# Shaping an antibody interface against a DUF6894 protein

The target is a DUF6894 domain-containing protein from Bradyrhizobium. Its binding site combines a helix bearing hydrophobic and charged side chains, an acidic loop and a little of a neighbouring strand.

Target sequence: MSHFYFDIWDGEALVVDEEGLDLVSQRAAEVEAALSLADMARQLEPLASSDGLAVNVRDANGPVLRAIFVGKRVHSIN

The binder is an antibody Fv, with this starting sequence: VH: QVQLVQSGAEVKKPGASVKVSCKAFGYTSTNHAIHWVRQAPGQGLEWVGWISRKSGETNYAQKFQGRVTMTRDTSISTAYMELSRLRSDDTAVYYCARTHGPVRYYNIWGQGTMVTVSS VL: DIQMTQSPSSVSASVGDRVTIACRASESIEIRLNWYQQRPGKAPQLLIYAADILQSGVPSRFSGSGSGTDFTLTINSLQPEDFATYYCQQDYSNPSTFGGGTKLEIK

Backbone model:
Amino acid sequence: MSHFYFDIWDGEALVVDEEGLDLVSQRAAEVEAALSLADMARQLEPLASSDGLAVNVRDANGPVLRAIFVGKRVHSIN
Amino acid sequence: QVQLVQSGAEVKKPGASVKVSCKAFGYTSTNHAIHWVRQAPGQGLEWVGWISRKSGETNYAQKFQGRVTMTRDTSISTAYMELSRLRSDDTAVYYCARTHGPVRYYNIWGQGTMVTVSS
Amino acid sequence: DIQMTQSPSSVSASVGDRVTIACRASESIEIRLNWYQQRPGKAPQLLIYAADILQSGVPSRFSGSGSGTDFTLTINSLQPEDFATYYCQQDYSNPSTFGGGTKLEIK
Repeated sequence: MSHFYFDIWDGEALVVDEEGLDLVSQRAAEVEAALSLADMARQLEPLASSDGLAVNVRDANGPVLRAIFVGKRVHSIN
Repeated sequence: QVQLVQSGAEVKKPGASVKVSCKAFGYTSTNHAIHWVRQAPGQGLEWVGWISRKSGETNYAQKFQGRVTMTRDTSISTAYMELSRLRSDDTAVYYCARTHGPVRYYNIWGQGTMVTVSS
Repeated sequence: DIQMTQSPSSVSASVGDRVTIACRASESIEIRLNWYQQRPGKAPQLLIYAADILQSGVPSRFSGSGSGTDFTLTINSLQPEDFATYYCQQDYSNPSTFGGGTKLEIK
């Protein structure tokens, strides 16, 4: 059982998760990040020139993973 | 630790409006959405809509479009749902529930507010 | 809208039994299926999300499975506190929709 924080880049602002979620594993956090990113991408109709979308996952020790959506015909920023 | 506390039960006549409040305790962030879900007596759960606590952006189920208004006051960590032109089939318990960030499942629920519409 | 069909609508069972509840979506929702438990007079509580991931604090006798359109909730070795109503919910698209519920009663 671990506590993870999900910071969100929505294309305009970084929304810092100060509360976090208790999840059973890092795999659960990966699933949440991927699902959240997919949901945001489906609802983001204009994908022009924005910096894309990101979900940054942290725990008490710092960064754990980053999930990035860069839009159509744009290469990964990683 | 995080709690959602709703306003008390309401009794209304057909044609009236009701405004239910949902106050959040145990955190200072406004980065979470508040959803509203209702349950008629002996019936299942029905999604009404959501409001972003940060931006105030809303999305309503088509069934309620034009009759529901969701608002919030971030200074007191409170969201509101107002339903107008009430009819008897609006009788239900109205729950607020919270998602965490962009996550769409409800991990925290209010205790519910019974709204009774009778002549 | 995506319609969610739960079956059975009710089931009678005894403590110690194994119970399986089904939920079917009218179109693919991938793994975007959540399960809630509602005890009488209480608000629903999340049990499972993303089809098979248990919420923190949920006993391991609960499990979920499925993808696409067909999903199940299984409760192994029923306990007295498990007699409640169970709802599935899709969170794939708006409006988010719930199944009609399954009431689990003591035999």

Residues are numbered sequentially along VH, VL and the target, without an antibody numbering scheme. Every structure and change in binding described here is predicted, not measured. Each mutant is built on, and compared with, the working design, the best one so far.

## CDR-H3 and the VL loops

Tyrosine in place of VL Arg32 seems to diminish predicted affinity. This CDR-L1 arginine lies against target Leu35 and forms a salt bridge with target Asp39, despite the nearby positive charge of target Arg42. The mutant cannot be placed reliably, but a neutral ring could not keep that bridge, which may explain the loss. Arginine stays.

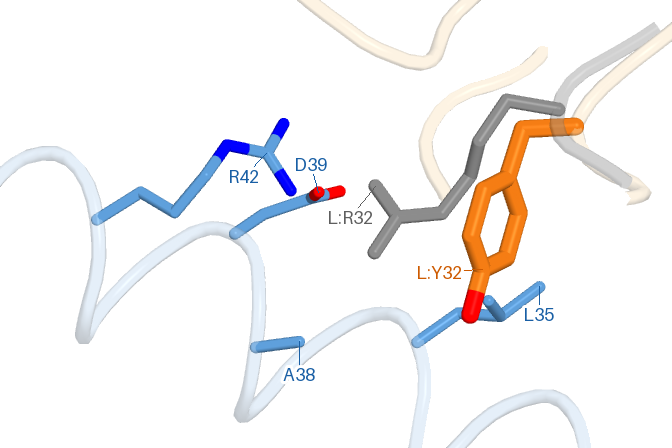
Tyrosine (orange) in place of VL Arg32 (gray), overlaid on the earlier pose, with target Leu35, Asp39 and Arg42 in blue. These views use one predicted model apiece and draw its polar contacts as dashes; the text follows the consensus of the predictions, so the two can differ.

The variant with asparagine in place of VH His100 and phenylalanine in place of VH Tyr106 is predicted to bind more avidly. In CDR-H3, His100 hydrogen bonds to target Asp17 and lies along target Glu19, Gly20 and Leu21, whereas asparagine keeps only Leu21. Neither ring at VH 106 makes steady contact. VH Val103 gains packing against target Leu35 and Ser36, while VH Pro102 and Arg104 lose theirs against target Ile8 and Asp39, respectively. The loop may settle differently on the helix, though neither mutation can be credited alone. Both enter the working design.

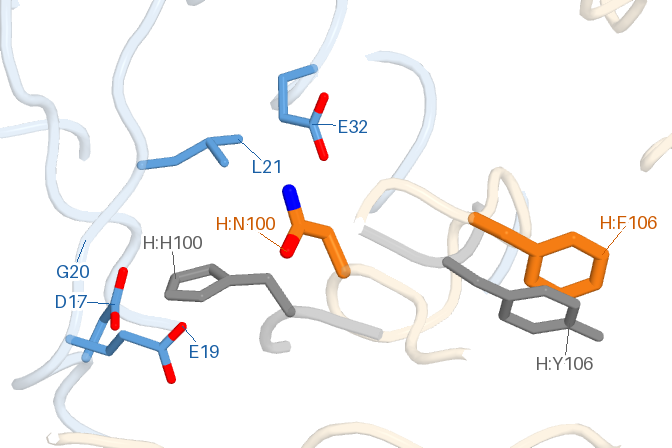
Asparagine in place of VH His100 and phenylalanine in place of VH Tyr106, with target Asp17, Glu19 and Leu21.

Isoleucine in place of VL Leu54 with proline in place of VL Tyr92 is classed, by prediction, as strongly affinity-reducing. Leu54 only grazes target Val24, but Tyr92 in CDR-L3 rests against target Arg42 and hydrogen bonds to it through the backbone. No dependable pose emerges. Proline may distort that backbone, though its effect is not isolated.

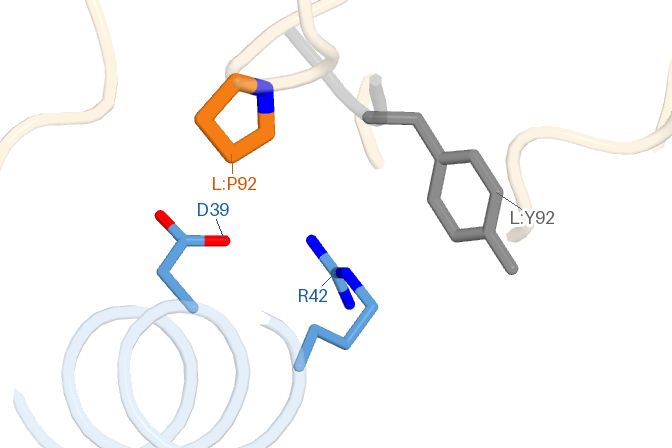
Proline in place of VL Tyr92, overlaid on the earlier pose, with target Asp39 and Arg42.

Glutamate in place of VH Pro102 and aspartate in place of VL Ile53 are expected to make a much looser binder. Pro102 sits against target Ser36, and Ile53 in CDR-L2 covers target Ala28 and Val31. The new arrangement is uncertain, but trading nonpolar packing for negative charges plausibly suits this acidic target poorly.

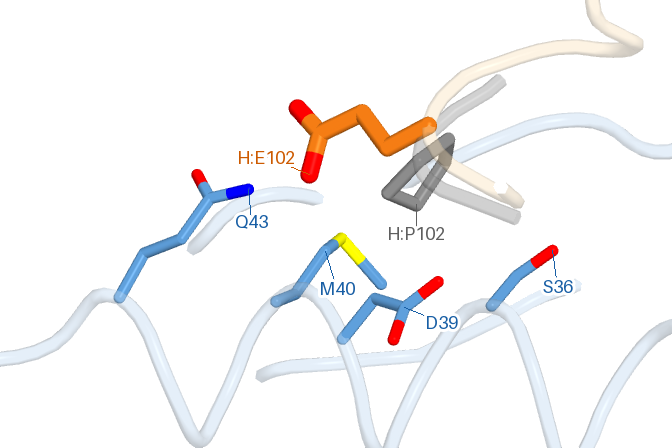
Glutamate in place of VH Pro102, with target Ser36, Asp39, Met40 and Gln43.

For predicted binding, lysine in place of VH Arg98 is detrimental. The arginine, at the start of CDR-H3, forms a salt bridge with target Glu19. Lysine keeps the charge yet yields no trustworthy pose, suggesting that arginine's reach or its forked hydrogen bonding matters.

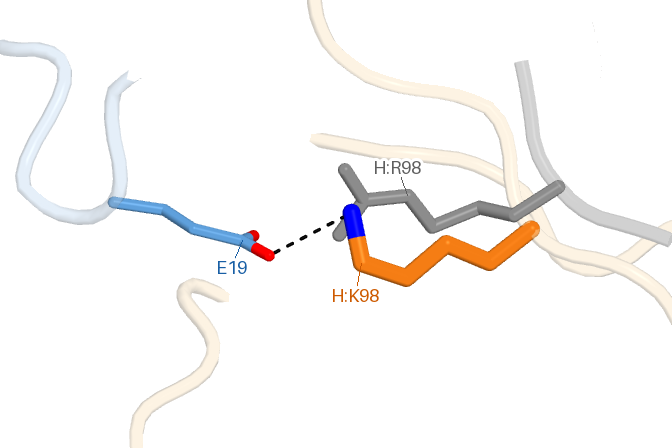
Lysine in place of VH Arg98, with target Glu19.

## CDR-H1 and the VL side of the site

Arginine in place of VH Thr28 with isoleucine in place of VL Leu54 seems to leave modelled affinity intact. In CDR-H1, a faint contact with target Glu19 becomes a faint one with target Glu18, and either VL side chain just brushes target Val24. Both positions appear peripheral, and the added charge finds no salt bridge. Neither mutation is kept.

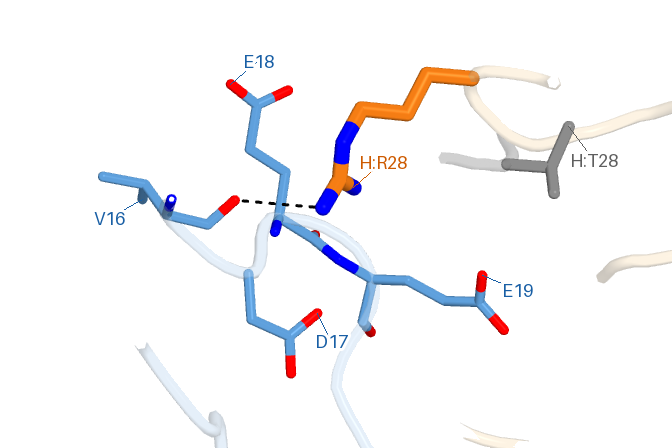
Arginine in place of VH Thr28, with the old binder overlaid on the new pose beside target Glu18 and Glu19.

The variant with tyrosine in place of VL Asp52 and glutamine in place of VL Ile53 is predicted to bind far less avidly. Asp52 pairs with the charge of target Arg27, while Ile53 covers target Ala28 and Val31. The mutant's position is unresolved, but CDR-L2 probably gives up a salt bridge and a hydrophobic contact together.

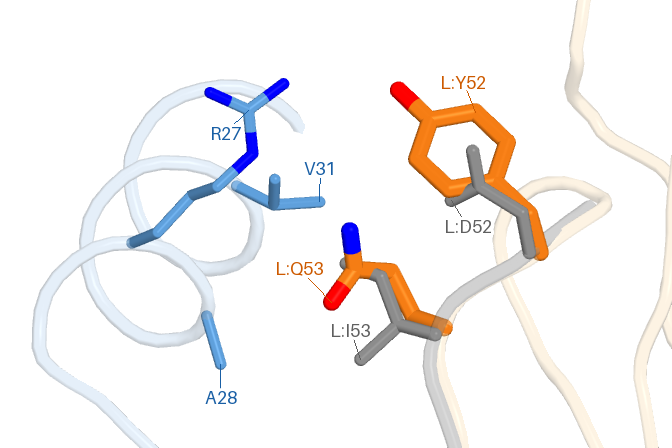
Tyrosine in place of VL Asp52 and glutamine in place of VL Ile53, with target Arg27, Ala28 and Val31.

Histidine in place of VL Tyr92 is computed to be affinity-neutral. Packing against target Arg42 goes, but the backbone hydrogen bond to it survives, and VL Arg32 gains a hydrogen bond to the backbone of target Leu35. The main chain may matter more here than the particular ring. The working design keeps tyrosine.

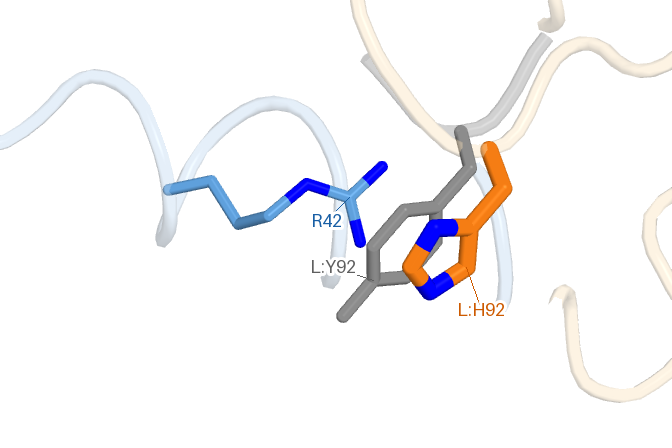
Histidine in place of VL Tyr92, with target Arg42.

Asparagine in place of VL Ser56 and glutamate in place of VL Asp91 are expected to make a looser binder. Asparagine retains serine's contact with target Met1 and also reaches target Asp22, hydrogen bonding to its backbone. Asp91 has no steady partner, but the longer glutamate approaches target Asp39. Repulsion there may outweigh the added contacts.

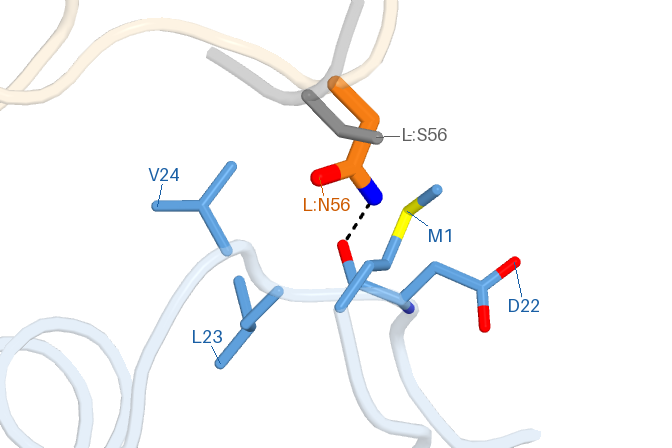
Asparagine in place of VL Ser56, with target Met1, Asp22, Leu23 and Val24.

For modelled binding, glutamate in place of VH His32 is detrimental. In the working design this CDR-H1 histidine lightly touches target Glu19, and its replacement makes no lasting contact. A negative charge is probably unwelcome beside the acidic loop.

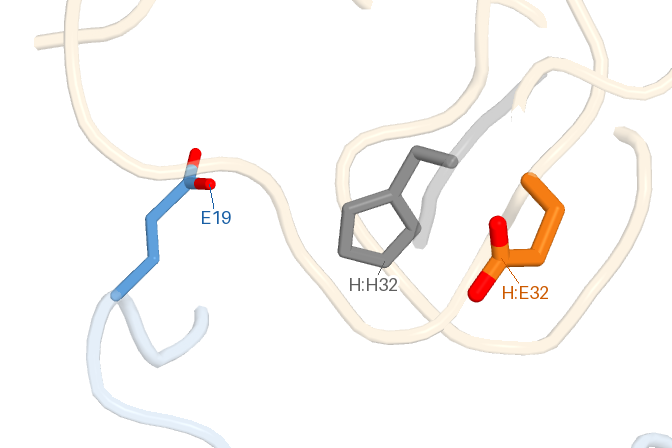
Glutamate in place of VH His32, with target Glu19.

Tyrosine in place of VL Arg32 with methionine in place of VL Ala50 seems to diminish predicted affinity sharply. Tyrosine again cannot bridge to target Asp39, and methionine adds bulk where alanine just skims target Val31 and Leu35. Without a reliable pose, crowding against the helix is only a possible explanation.

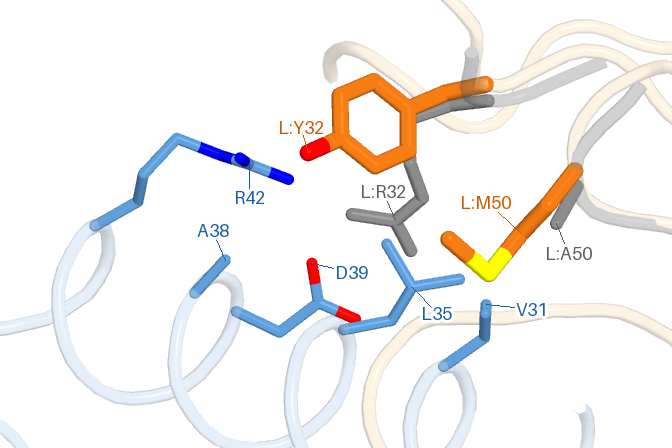
Tyrosine in place of VL Arg32 and methionine in place of VL Ala50, overlaid on the earlier pose, with target Val31, Leu35 and Asp39.

## The flanks of CDR-H3

The variant with alanine in place of VH Asn107 is predicted to bind more avidly. Neither residue touches the target steadily, so contacts do not explain the gain. A smaller side chain near the base of CDR-H3 might help the loop settle. Alanine joins the working design.

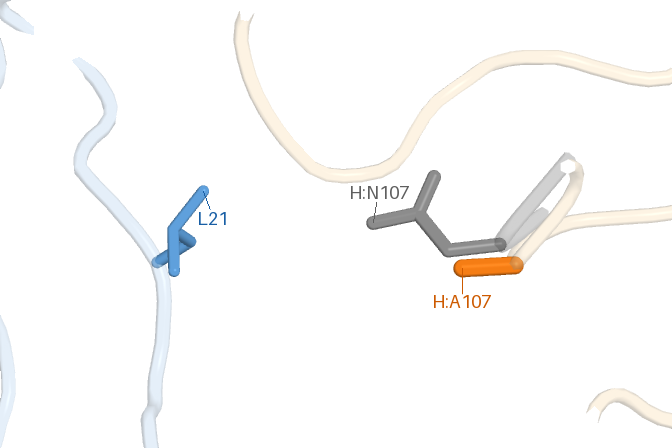
Alanine in place of VH Asn107, with target Leu21.

Asparagine in place of VH Ala33 with histidine in place of VH Asn100 is computed to be affinity-enhancing. VH 33 has no steady contact either way. The restored histidine keeps target Leu21, hydrogen bonds to target Asp17 and regains target Glu19 and Gly20. VH Pro102 now meets target Ile8 and Met40, and VH Arg104 lies against target Asp39, although VH Tyr27 and Ser29 lose hydrogen bonds to the acidic loop. A better seated CDR-H3 is a plausible cause, but the mutations are not tested separately. Both are carried forward.

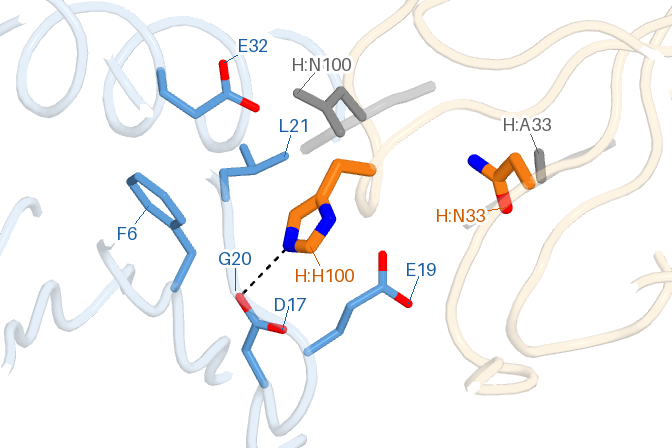
Asparagine in place of VH Ala33 and histidine in place of VH Asn100, with the old binder overlaid on the new pose beside target Asp17, Glu19 and Leu21.

## The helix face and the acidic loop

Aspartate in place of VL Arg32 and methionine in place of VL Tyr49 are expected to make a much looser binder. The charge that pairs with target Asp39 is reversed, and a framework ring that grazes target Leu23, Ala28 and Glu32 is removed. The complex is poorly defined, but losing the salt bridge would fit the other VL Arg32 mutants.

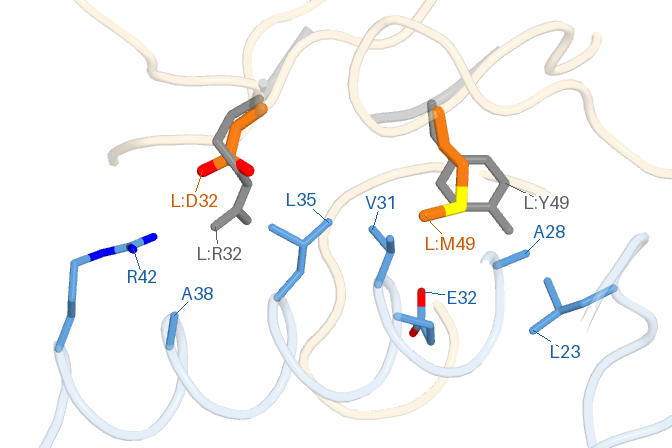
Aspartate in place of VL Arg32 and methionine in place of VL Tyr49, with target Leu23, Glu32, Leu35 and Arg42.

For predicted binding, arginine in place of VH His100 with glycine in place of VH Val103 is highly detrimental. Of histidine's partners, arginine keeps only target Leu21. Glycine trades valine's packing against target Leu35 and Ser36 for a backbone hydrogen bond to target Glu32. VH Pro102 also leaves target Met40, and VH Tyr105 leaves target Leu35. New contacts with target Glu18 and Glu32 apparently cannot repay these losses.

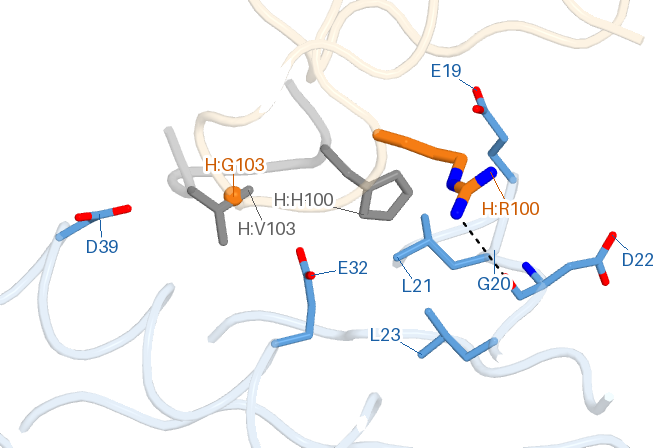
Arginine in place of VH His100 and glycine in place of VH Val103, with target Glu19, Leu21, Glu32 and Asp39.

Lysine in place of VL Arg32 with isoleucine in place of VL Tyr49 seems to diminish modelled affinity greatly. No clear binding mode results. Lysine may fail to reproduce arginine's fit against target Leu35 and Asp39, or the tyrosine may matter more than its light contacts suggest. This pair cannot distinguish the two.

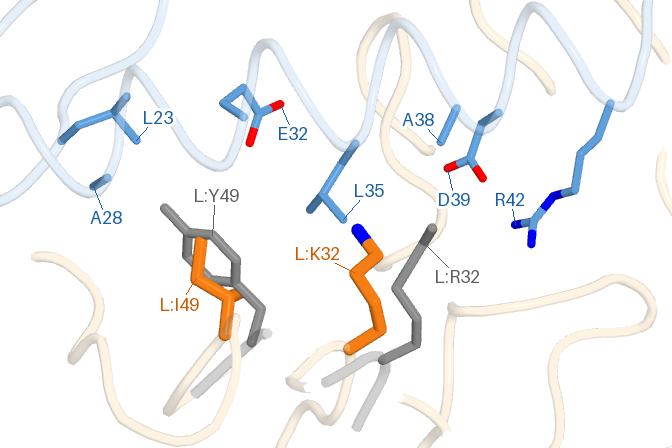
Lysine in place of VL Arg32 and isoleucine in place of VL Tyr49, overlaid on the earlier pose, with target Glu32, Leu35 and Asp39.

The variant with serine in place of VH Val103 and tyrosine in place of VH Phe106 is predicted to bind far less avidly. Where valine nestles against target Leu35 and Ser36, serine only skims target Glu32, Ser36 and Asp39. VH Tyr105 loses target Leu35, although VL Arg32 gains a hydrogen bond to that residue's backbone. Reduced hydrophobic packing is a likely cause, but VH 106, still without steady contact, could contribute indirectly.

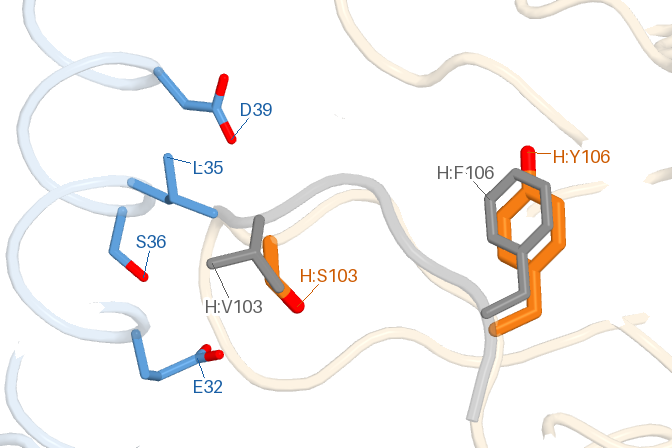
Serine in place of VH Val103 and tyrosine in place of VH Phe106, with target Glu32, Leu35, Ser36 and Asp39.

Phenylalanine in place of VH Tyr27 with isoleucine in place of VL Leu54 is computed to be affinity-reducing. Their respective glancing contacts with target Glu19 and Val24 persist, but VH His100 loses target Gly20 and VH Tyr105 loses target Leu35. The effect looks indirect. The same isoleucine appears earlier in a neutral pair, which points tentatively to the missing tyrosine hydroxyl. Neither mutation is kept.

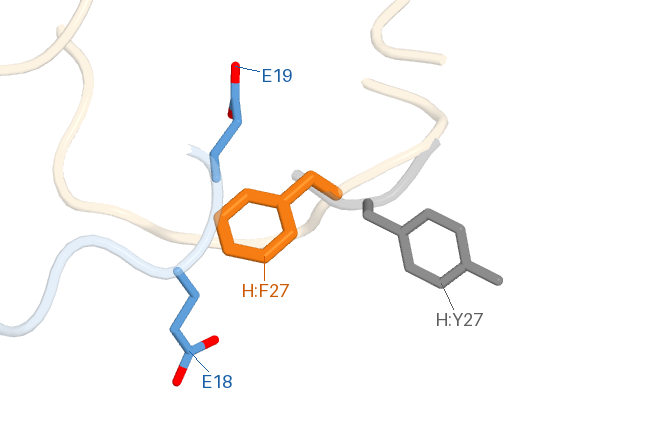
Phenylalanine in place of VH Tyr27, with target Glu18 and Glu19.

## The whole interface

The best design carries asparagine in place of VH Ala33, phenylalanine in place of VH Tyr106 and alanine in place of VH Asn107. It is predicted to bind far better than the start, with moderate confidence in the modelled interface. None of these residues contacts the target steadily, so they may act by positioning their neighbours.

Best design: VH: QVQLVQSGAEVKKPGASVKVSCKAFGYTSTNHNIHWVRQAPGQGLEWVGWISRKSGETNYAQKFQGRVTMTRDTSISTAYMELSRLRSDDTAVYYCARTHGPVRYFAIWGQGTMVTVSS VL: DIQMTQSPSSVSASVGDRVTIACRASESIEIRLNWYQQRPGKAPQLLIYAADILQSGVPSRFSGSGSGTDFTLTINSLQPEDFATYYCQQDYSNPSTFGGGTKLEIK

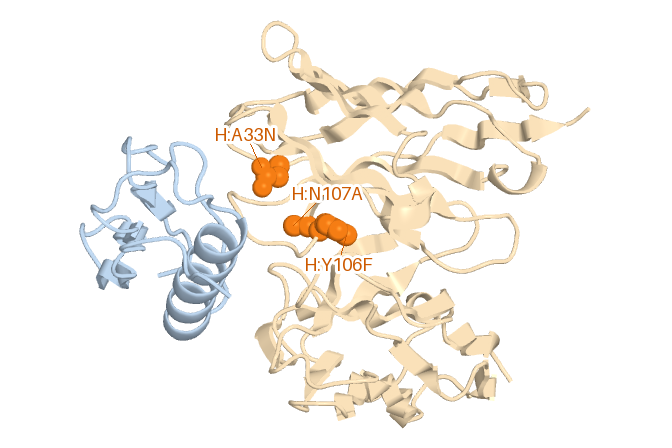
The whole complex, with the target pale blue, the binder pale orange and side chains that differ from the start as orange spheres.

The predictions favor a CDR-H3 that spans the acidic loop and the helix. At the loop, they favor arginine at VH 98 for target Glu19 and, alongside VH Asn33, histidine at VH 100 for target Asp17. At the helix, they favor packing from VH Pro102, Val103 and Tyr105 around target Leu35, Ser36 and Met40, with arginines at VH 104 and VL 32 facing target Asp39. VL completes the site with an acid at 52 for target Arg27, a hydrophobic side chain at 53 for target Ala28 and Val31, and a backbone at 92 free to hydrogen bond with target Arg42.

They disfavor new acids near the target's own, polar or tiny residues at the hydrophobic contacts, and lysine as a stand-in for arginine at VH 98. Many of these preferences rest on paired mutations, so they are firmer as a pattern than at any single position.